# Designing a nanobody against Blc

The target was the outer membrane lipoprotein Blc from Xanthomonadales.

Target sequence: MSRRLTRWRMLWLTLVFSCAQAAARLPPIPAVAQLDLPRFMGSWYLVGGIPTPFERHAWNAVQTYTLRDDGSILTTLTFHEKRADGPRRHTEAPATVRPGTGNAVWDVRVFGPFKSQYKVVWLRADYGAMLVARDARDYAWLFSRTPQVSAADRAHARQLLADAGYPLEHWRDIPHTARTGSHR

Starting nanobody, numbered sequentially along the chain: QVQLVESGGGLVQAGGSLRLSCAASGFTVRDAYMAWYRQAPGKEREWVAAINPGGGDTRYADSVKGRFTISRDNAKNTVYLQMNSLKPEDTAVYYCNVALAIMFFSYDTYWGQGTQVTVSA

Structure prediction before any mutation:
């Protein structure tokens, strides 16, 4: 009786330890198999995501990708601070495509010698919306060719993040002003 | 409000040691990329060391590898530069630098006012 209790307690400790290690080292999130870089270039509205802990109020965020002759990508972000009519900001970061990833995984230069993972984990078949995630499950971003995304696409993106092991309590929509585009 | 306050500079003989501190407020150092830069008289500002969010990845300029160590104390919200085996060519103003994510891969950068390090022969 006591020997079985001891085995159950040891097994439970081993399971808890193994689960903790597995949770701390979640598997890579599957990227989209292939994407057409020239078709993927151009402007994308940043319409939602899981932001960094250092929160800033941004409006009208538009990410633009330009393919360079050397195969690198210039990423350009424009947005307005704090309010729809707030000060305009413009930032740039170079990115390189990781070979063998079907163009779906990039390294973005973010600070000094450091690079950050950019992984396209969902791309709508018409290239109208896509989801960027990270294997660390820290941040994520939903992009659309239009300033609004459909409720169905938003729900799909959030479900993909949840299935991948993201906490969703910090999800934030990114507002865009004065657009008369799609109502979908 | 983001603020970075460097301290710990001073005059030291060659071969000596100093520890610089960068006390941060307005953000949590655990969530930020942080770096030390230095600027010697008449020279461009140069990168010295950097630490990623979470602290698992530290990087050093070749000129300081093995002599300098970047670290942080999350409880004190402070980043350190331990400088050992100092040389006269390490004489510079040392600046703390931070990059804070705004959204996506867009970052704001902030600088401290600097602290003078003087290494006498």
């Amino acid at each position: 009786m006591s020997r079985r209790l001891t085995r159950w307690r040891m097994l439970w400790l081993t399971l808890v330890f193994s689960c903790a290690q597995a949770a701390a080292r979640l598997p890579p999130i599957p990227a989209v198999a292939q994407l057409d870089l020239p078709r993927f270039m151009g402007s994308w509205y940043l319409v939602g995501g899981i932001p960094t802990p250092f929160e800033r109020h941004a409006w009208n965020a538009v990410q633009t990708y330009t393919l360079r002759d050397d195969g690198s990508i210039l990423t350009t972000l424009t947005f307005h601070e704090k309010r729809a009519d707030g000060p305009r900001r413009h930032t740039e970061a170079p990115a390189t495509v990781r070979p063998g990833t079907g163009n779906a995984v990039w390294d973005v230069r973010v600070f000094g010698p450091f690079k950050s993972q950019y992984k396209v984990v969902w791309l709508r078949a018409d290239y109208g919306a896509m989801l960027v995630a990270r294997d660390a499950r820290d941040y994520a971003w939903l992009f659309s060719r239009t300033p609004q995304v459909s409720a169905a696409d938003r729900a799909h993106a959030r479900q993909l993040l949840a299935d991948a092991g993201y906490p969703l309590e910090h999800w934030r929509d990114i507002p865009h002003t004065a657009r008369t585009g799609s109502h979908r | 409000q983001v603020q970075l306050v460097e301290s710990g500079g001073g005059l030291v003989q060659a071969g000596g040691s100093l520890r610089l501190s960068c006390a941060a407020s307005g953000f949590t150092v655990r969530d930020a990329y942080m770096a030390w830069y230095r600027q010697a008289p008449g020279k461009e500002r140069e990168w010295v060391a950097a630490i990623n969010p979470g602290g698992g990845d530290t990087r050093y300029a070749d000129s300081v590898k093995g002599r300098f160590t970047i670290s942080r104390d999350n409880a004190k919200n402070t980043v350190y530069l331990q400088m050992n085996s100092l040389k006269p060519e390490d004489t510079a103003v040392y600046y703390c630098n931070v990059a804070l994510a705004i959204m996506f891969f867009s970052y704001d950068t902030y600088w401290g006012q600097g602290t003078q390090v003087t290494v006498s022969a």

Every structure and every shift in binding here came from computation, not experiment.

## The aromatic loop and the strands of Blc

The first mutant combined Y33->N and A35->T in the nanobody's CDR1, and it was predicted to weaken binding. Y33 had rested against V110, F111 and F114, a hydrophobic stretch of target loop. Asparagine only grazed F114, while threonine kept alanine's contact with the target's F111. Losing the broad aromatic face seemed the likelier cost, and the starting design remained the current lead.

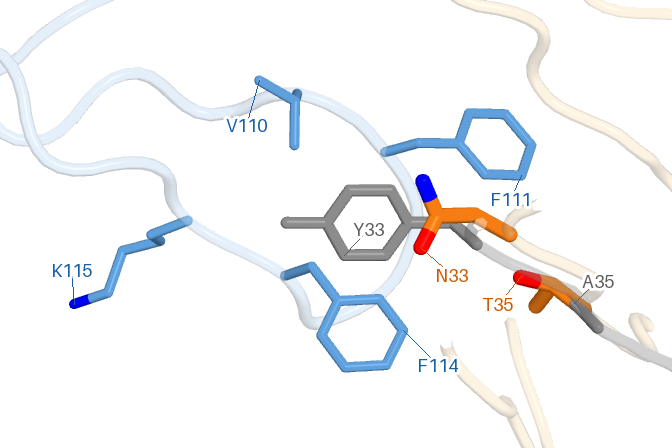
Y33->N and A35->T near target V110, F111 and F114, with old side chains gray, new ones orange and target residues blue. In every panel, a dashed line is a polar contact in that particular model; the text counts only contacts that most of the models share.

Pairing D57->R in CDR2 with I102->P in CDR3 also weakened predicted binding. Arginine still met the target's F114, but proline gave up isoleucine's contact with target F79. The binder shifted, and its M103, F104 and F105 each lost a partner, though F105 found others. Proline's constrained backbone may have reshaped CDR3.

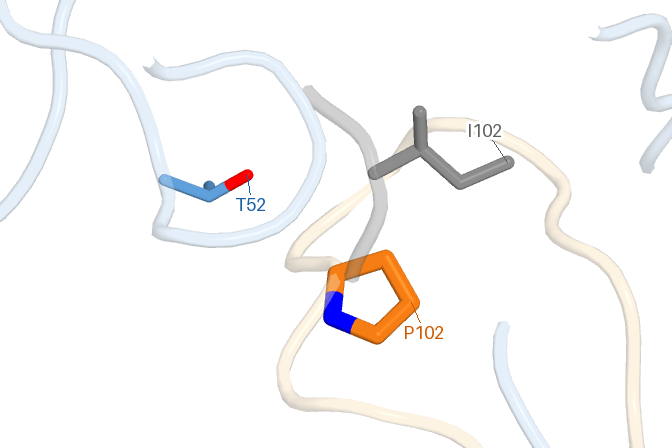
I102->P beside target T52, with the old binder overlaid on the new pose.

Next came N52->G in CDR2 and S106->T in CDR3, which were predicted to weaken binding. Glycine left little to touch the target's F114. Threonine added contacts with target L77 and F79 but lacked serine's hydrogen bond to target T91, so the extra nonpolar contact apparently did not cover the losses.

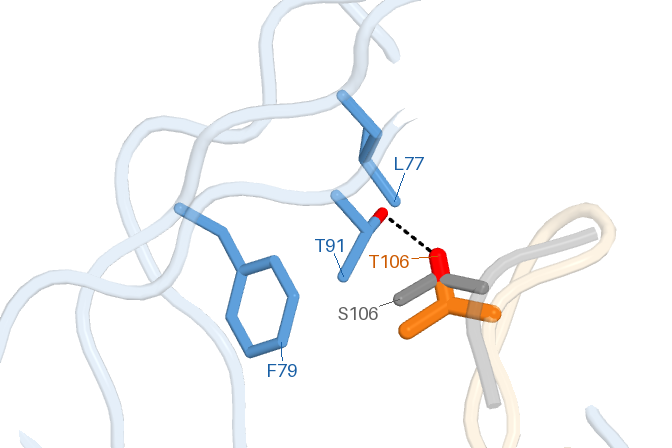
S106->T among target L77, F79 and T91.

A mutant carrying I51->P in CDR2, with F104->N and S106->I in CDR3, was predicted to weaken binding greatly. Position 51 had hardly engaged the target, but F104 had nestled among the target's strand residues Q63, Y118, W141 and F143. In a shifted pose, N104 and I106 both lay against target V110. A small amide was probably a poor substitute in that largely aromatic pocket.

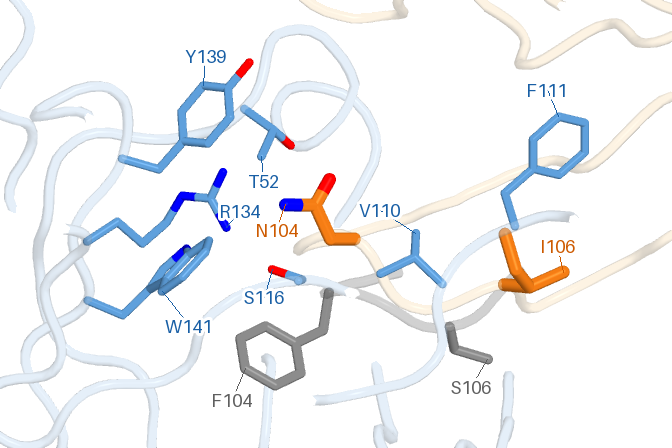
F104->N and S106->I with target V110, F111 and W141, the old binder overlaid on the new pose.

Predicted binding also weakened sharply with Y33->V in CDR1 and A101->T in CDR3. Valine kept the target's F111 and F114 but no longer reached V110. Threonine stayed beside target T52 without the hydrogen bond that alanine's backbone had made, and binder D57 lost touch with target F114. Any of these losses could have contributed.

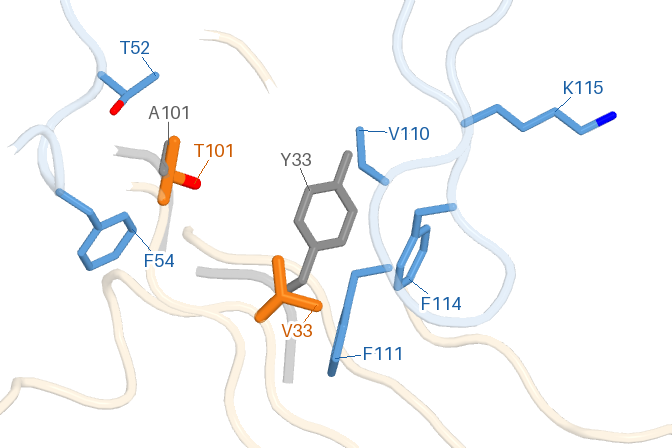
Y33->V and A101->T with target T52, V110, F111 and F114.

## The CDR3 pocket and its rim

The CDR3 edits A101->R, M103->F and F105->L together were predicted to strengthen binding. Arginine gave up the backbone hydrogen bond to target T52, but formed a salt bridge with target E55 and reached Y139. F103 kept methionine's target partners, L46, A58 and L77, and added A61, F79, W141 and I174.

Leucine at 105 retained only target V108, yet its neighbor F104 gained target L46, L77 and Y139. One reading was that moving the bulk from 105 to 103 seated the loop better, while arginine secured the rim. The credit could not be divided, and all three edits went forward in the current lead.

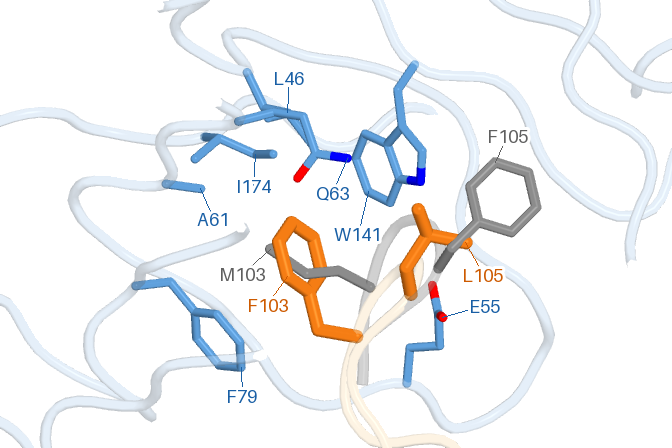
M103->F and F105->L with target L46, A61, F79, W141 and I174.

On that background, I102->F, S106->N and Y107->I in CDR3 were predicted to weaken binding substantially. In the current lead, I102 touched target R56 and F79 and shared a backbone-to-backbone hydrogen bond with R56. Phenylalanine met target E55 instead, and N106 lost the bond to target T91, although I107 kept target V110 and added F111. The pose moved and binder R101 parted from target T52 and E55, suggesting that the altered loop no longer fitted as before.

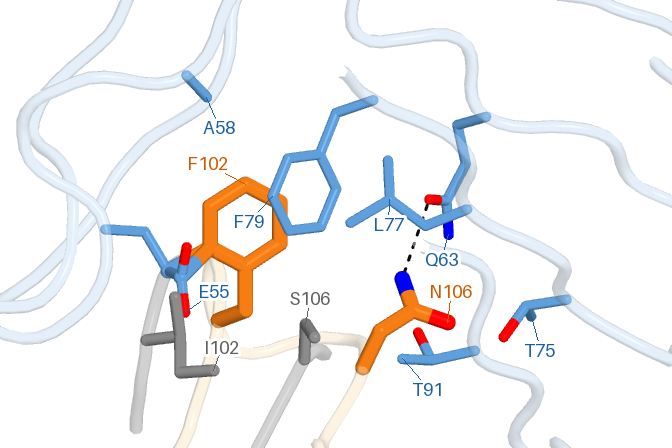
I102->F and S106->N with target E55, L77, F79 and T91.

The CDR2 pair N52->R and G55->T strengthened predicted binding. Arginine lay against the target's F114, as asparagine had, and position 55 made no lasting contact before or after. Binder D57 even lost target F114, and binder R59 lost a hydrogen bond to the backbone of target P113. The contacts did not explain the gain, but both edits joined the current lead.

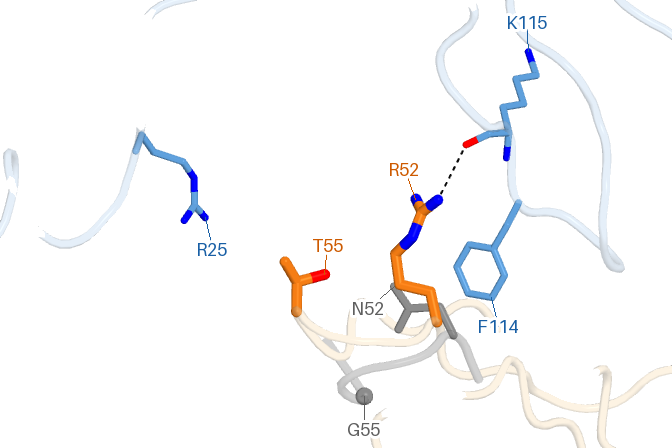
N52->R and G55->T with target R25, F114 and K115.

Back in CDR3, F103->Y with S106->R was predicted to weaken binding by a wide margin. Tyrosine kept target L77 and F79 and met E55, but lost L46, A58, A61, W141 and I174. Arginine, meanwhile, made hydrogen bonds to target Q63, T75 and T91. Burying a hydroxyl or a charge is costly, and the new bonds apparently could not replace a well-seated phenyl ring.

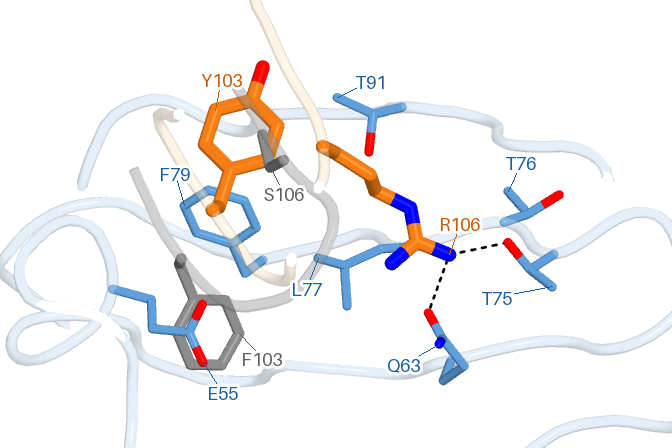
F103->Y and S106->R with target E55, Q63, T75, L77, F79 and T91.

## Around target F111 and F114

At the two ends of CDR3, A99->G and T109->Y were predicted to strengthen binding. Glycine surrendered most of alanine's contact with the target's F111. Where threonine had had no stable partner, however, tyrosine leaned on F111 and hydrogen-bonded to the backbone of target V110. Removing the methyl group may have made room for this arrangement. Binder D31 also gained target F54, while binder R101 came near target R134, a potentially repulsive pairing. This mutant became the current lead.

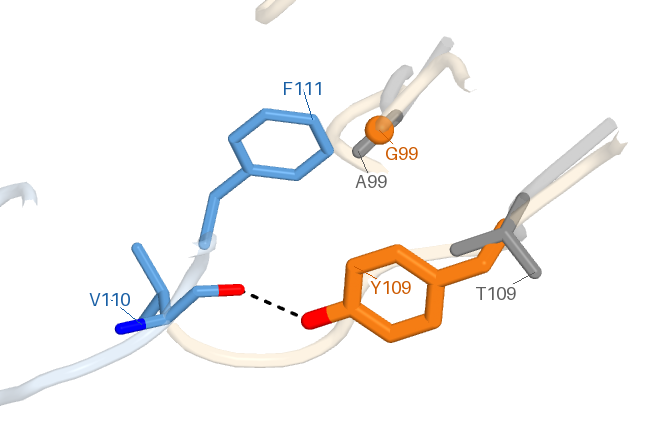
T109->Y and A99->G beside target V110 and F111.

With A35->P in CDR1 and R52->L in CDR2, predicted binding weakened severely. In the current lead, A35 touched target F111, and R52 both contacted target F114 and hydrogen-bonded to the backbone of K115. The mutant could not be placed reliably on the target, so its contacts were unknown. Proline might have distorted the nanobody's backbone, but that remained conjecture.

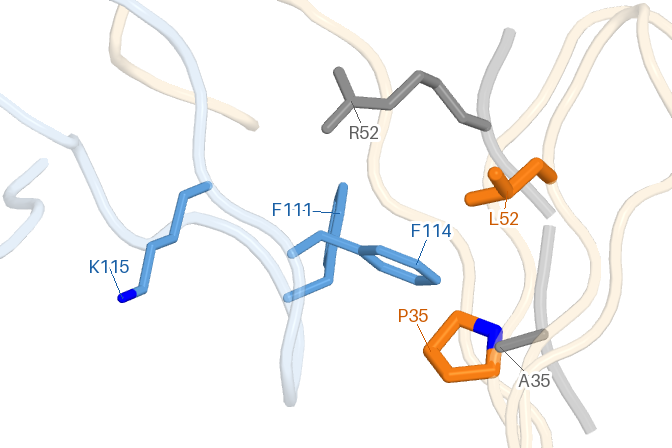
R52->L and A35->P with target F111, F114 and K115.

## The tip and flanks of CDR3

Combining R52->G in CDR2 with R101->A and F104->L in CDR3 was predicted to weaken binding markedly. Each edit shortened a side chain. Glycine lost the bond to target K115, and alanine lost the salt bridge to target E55. Leucine kept target L77, W141 and F143, but not L46, Q63, Y118 or Y139. Rim and pocket both lost contacts, so no single edit could take the blame.

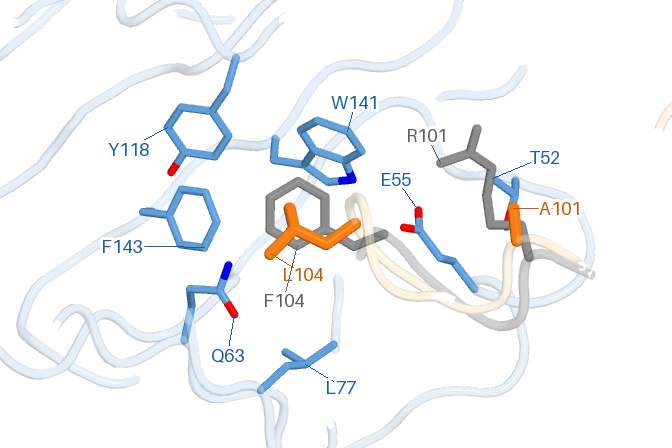
F104->L and R101->A with target T52, E55, L77, Y118, W141 and F143.

Y33->F in CDR1, together with F104->I and L105->N in CDR3, greatly weakened predicted binding. F33 preserved all of tyrosine's partners, which pointed toward CDR3 as the cause. Isoleucine held only target L46, W141 and F143 and lost the backbone hydrogen bond to E55, while asparagine set a polar group against target V108 and V110. Binder I102 also lost its bond to target R56.

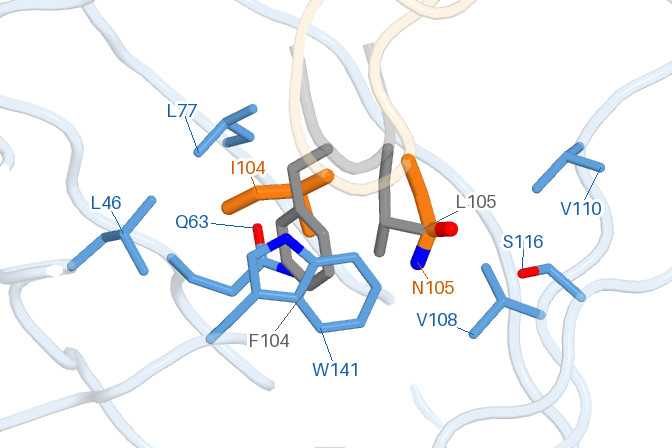
F104->I and L105->N with target L46, V108, V110 and W141.

The CDR3 edits I102->V, F104->L and L105->Y were predicted to weaken binding. Valine maintained isoleucine's interactions, and tyrosine touched target V108 and V110. Leucine kept target L46 and L77 but lost the pocket's aromatic residues. The backbone bonds to target E55 and R56 both survived, which may explain why the setback was smaller than for the previous mutant.

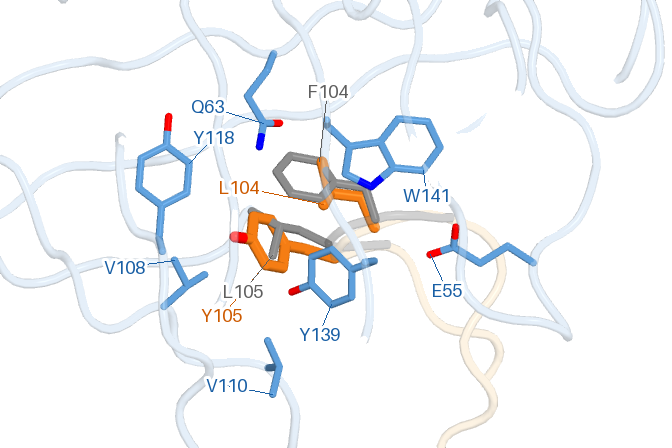
F104->L and L105->Y with target E55, V108, V110, Y118 and W141.

A large predicted weakening of binding followed I102->E and L105->S in CDR3. Glutamate left the target's R56 and F79 and merely brushed T52, P53 and F54. Serine exchanged target V108 for a hydrogen bond to T91. The binder shifted and its R101 lost contact with target T52 and E55, as though the two aliphatic side chains had helped hold the loop in place.

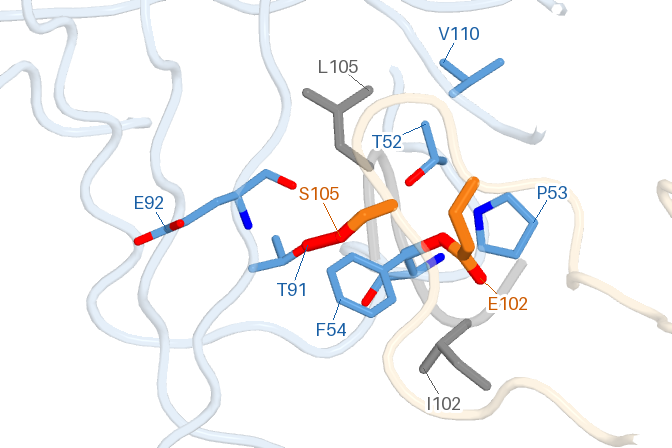
L105->S and I102->E with target T52, P53, F54 and T91, the old binder overlaid on the new pose.

Another CDR3 mutant, with V98->K, I102->W and D108->Q, was predicted to weaken binding considerably. Position 98 stayed at the fringe of target F111. Tryptophan reached target F54, L77 and F79 but lost the backbone bond to R56, perhaps because it was too bulky for isoleucine's place. Neutral glutamine gave up aspartate's salt bridges with target R56 and R89 and found no lasting partner.

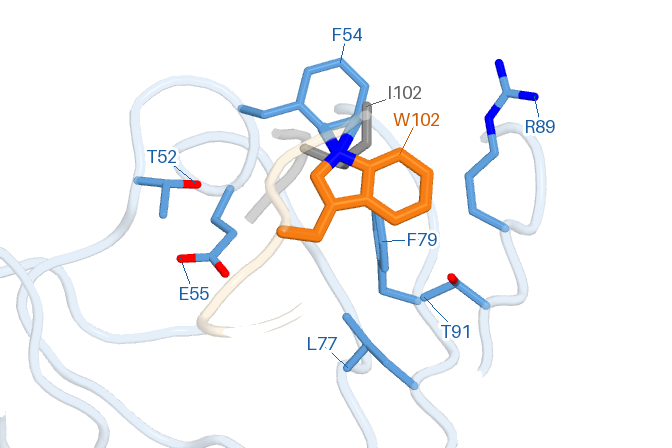
I102->W with target F54, L77, F79 and R89, the old binder overlaid on the new pose.

F104->L, Y107->G and Y109->M, all in CDR3, were predicted to weaken binding steeply. Leucine retained only target Y118 and W141, and glycine lost target V110. Methionine still touched target F111 but lacked tyrosine's hydrogen bond to the V110 backbone. Binder I102 also came away from target R56, so removing these rings seemed to disturb the loop beyond the edited positions.

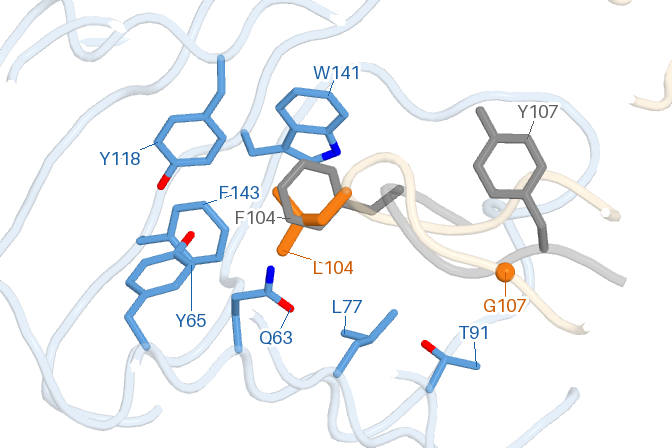
F104->L and Y107->G with target T91, Y118, W141 and F143.

## The whole interface

The best design carried N52->R, G55->T, A99->G, A101->R, M103->F, F105->L and T109->Y, which together were predicted to strengthen binding greatly over the start.

Final sequence: QVQLVESGGGLVQAGGSLRLSCAASGFTVRDAYMAWYRQAPGKEREWVAAIRPGTGDTRYADSVKGRFTISRDNAKNTVYLQMNSLKPEDTAVYYCNVGLRIFFLSYDYYWGQGTQVTVSA

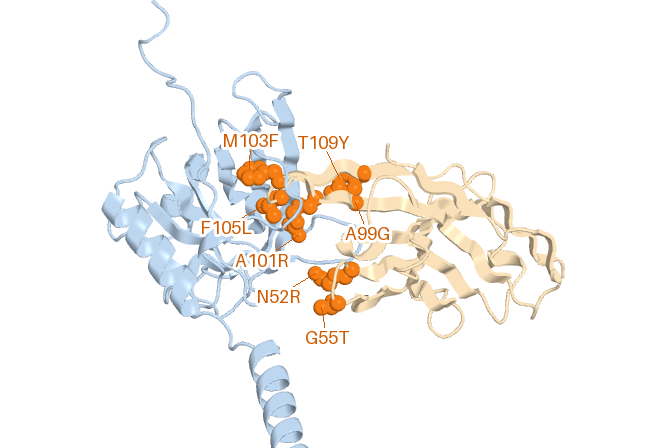
The final complex, with the target pale blue, the binder pale orange and side chains that differ from the start as orange spheres.

So what did this target want? Because edits always came in groups, each preference was an inference. Above all, the predictions favored a hydrophobic CDR3 tip, with phenylalanines at binder positions 103 and 104 filling the pocket around target L46, L77 and W141. On either side, they favored moderate aliphatic side chains, I102 and L105.

Around that core, they favored matched polar groups: binder R101 opposite target E55, binder D108 opposite target R56 and R89, and a small serine at 106 bonding to target T91. For the target loop from V110 to K115, they favored aromatic binder residues at 33 and 109, with arginine at 52.

The predictions argued against smaller side chains at 33 or 104, proline at the sites tried, bulky rings or a negative charge at 102, polar groups at 103 or 105, and larger residues at 106. They favored keeping both phenyl rings seated and the CDR3 backbone bonded to target E55 and R56.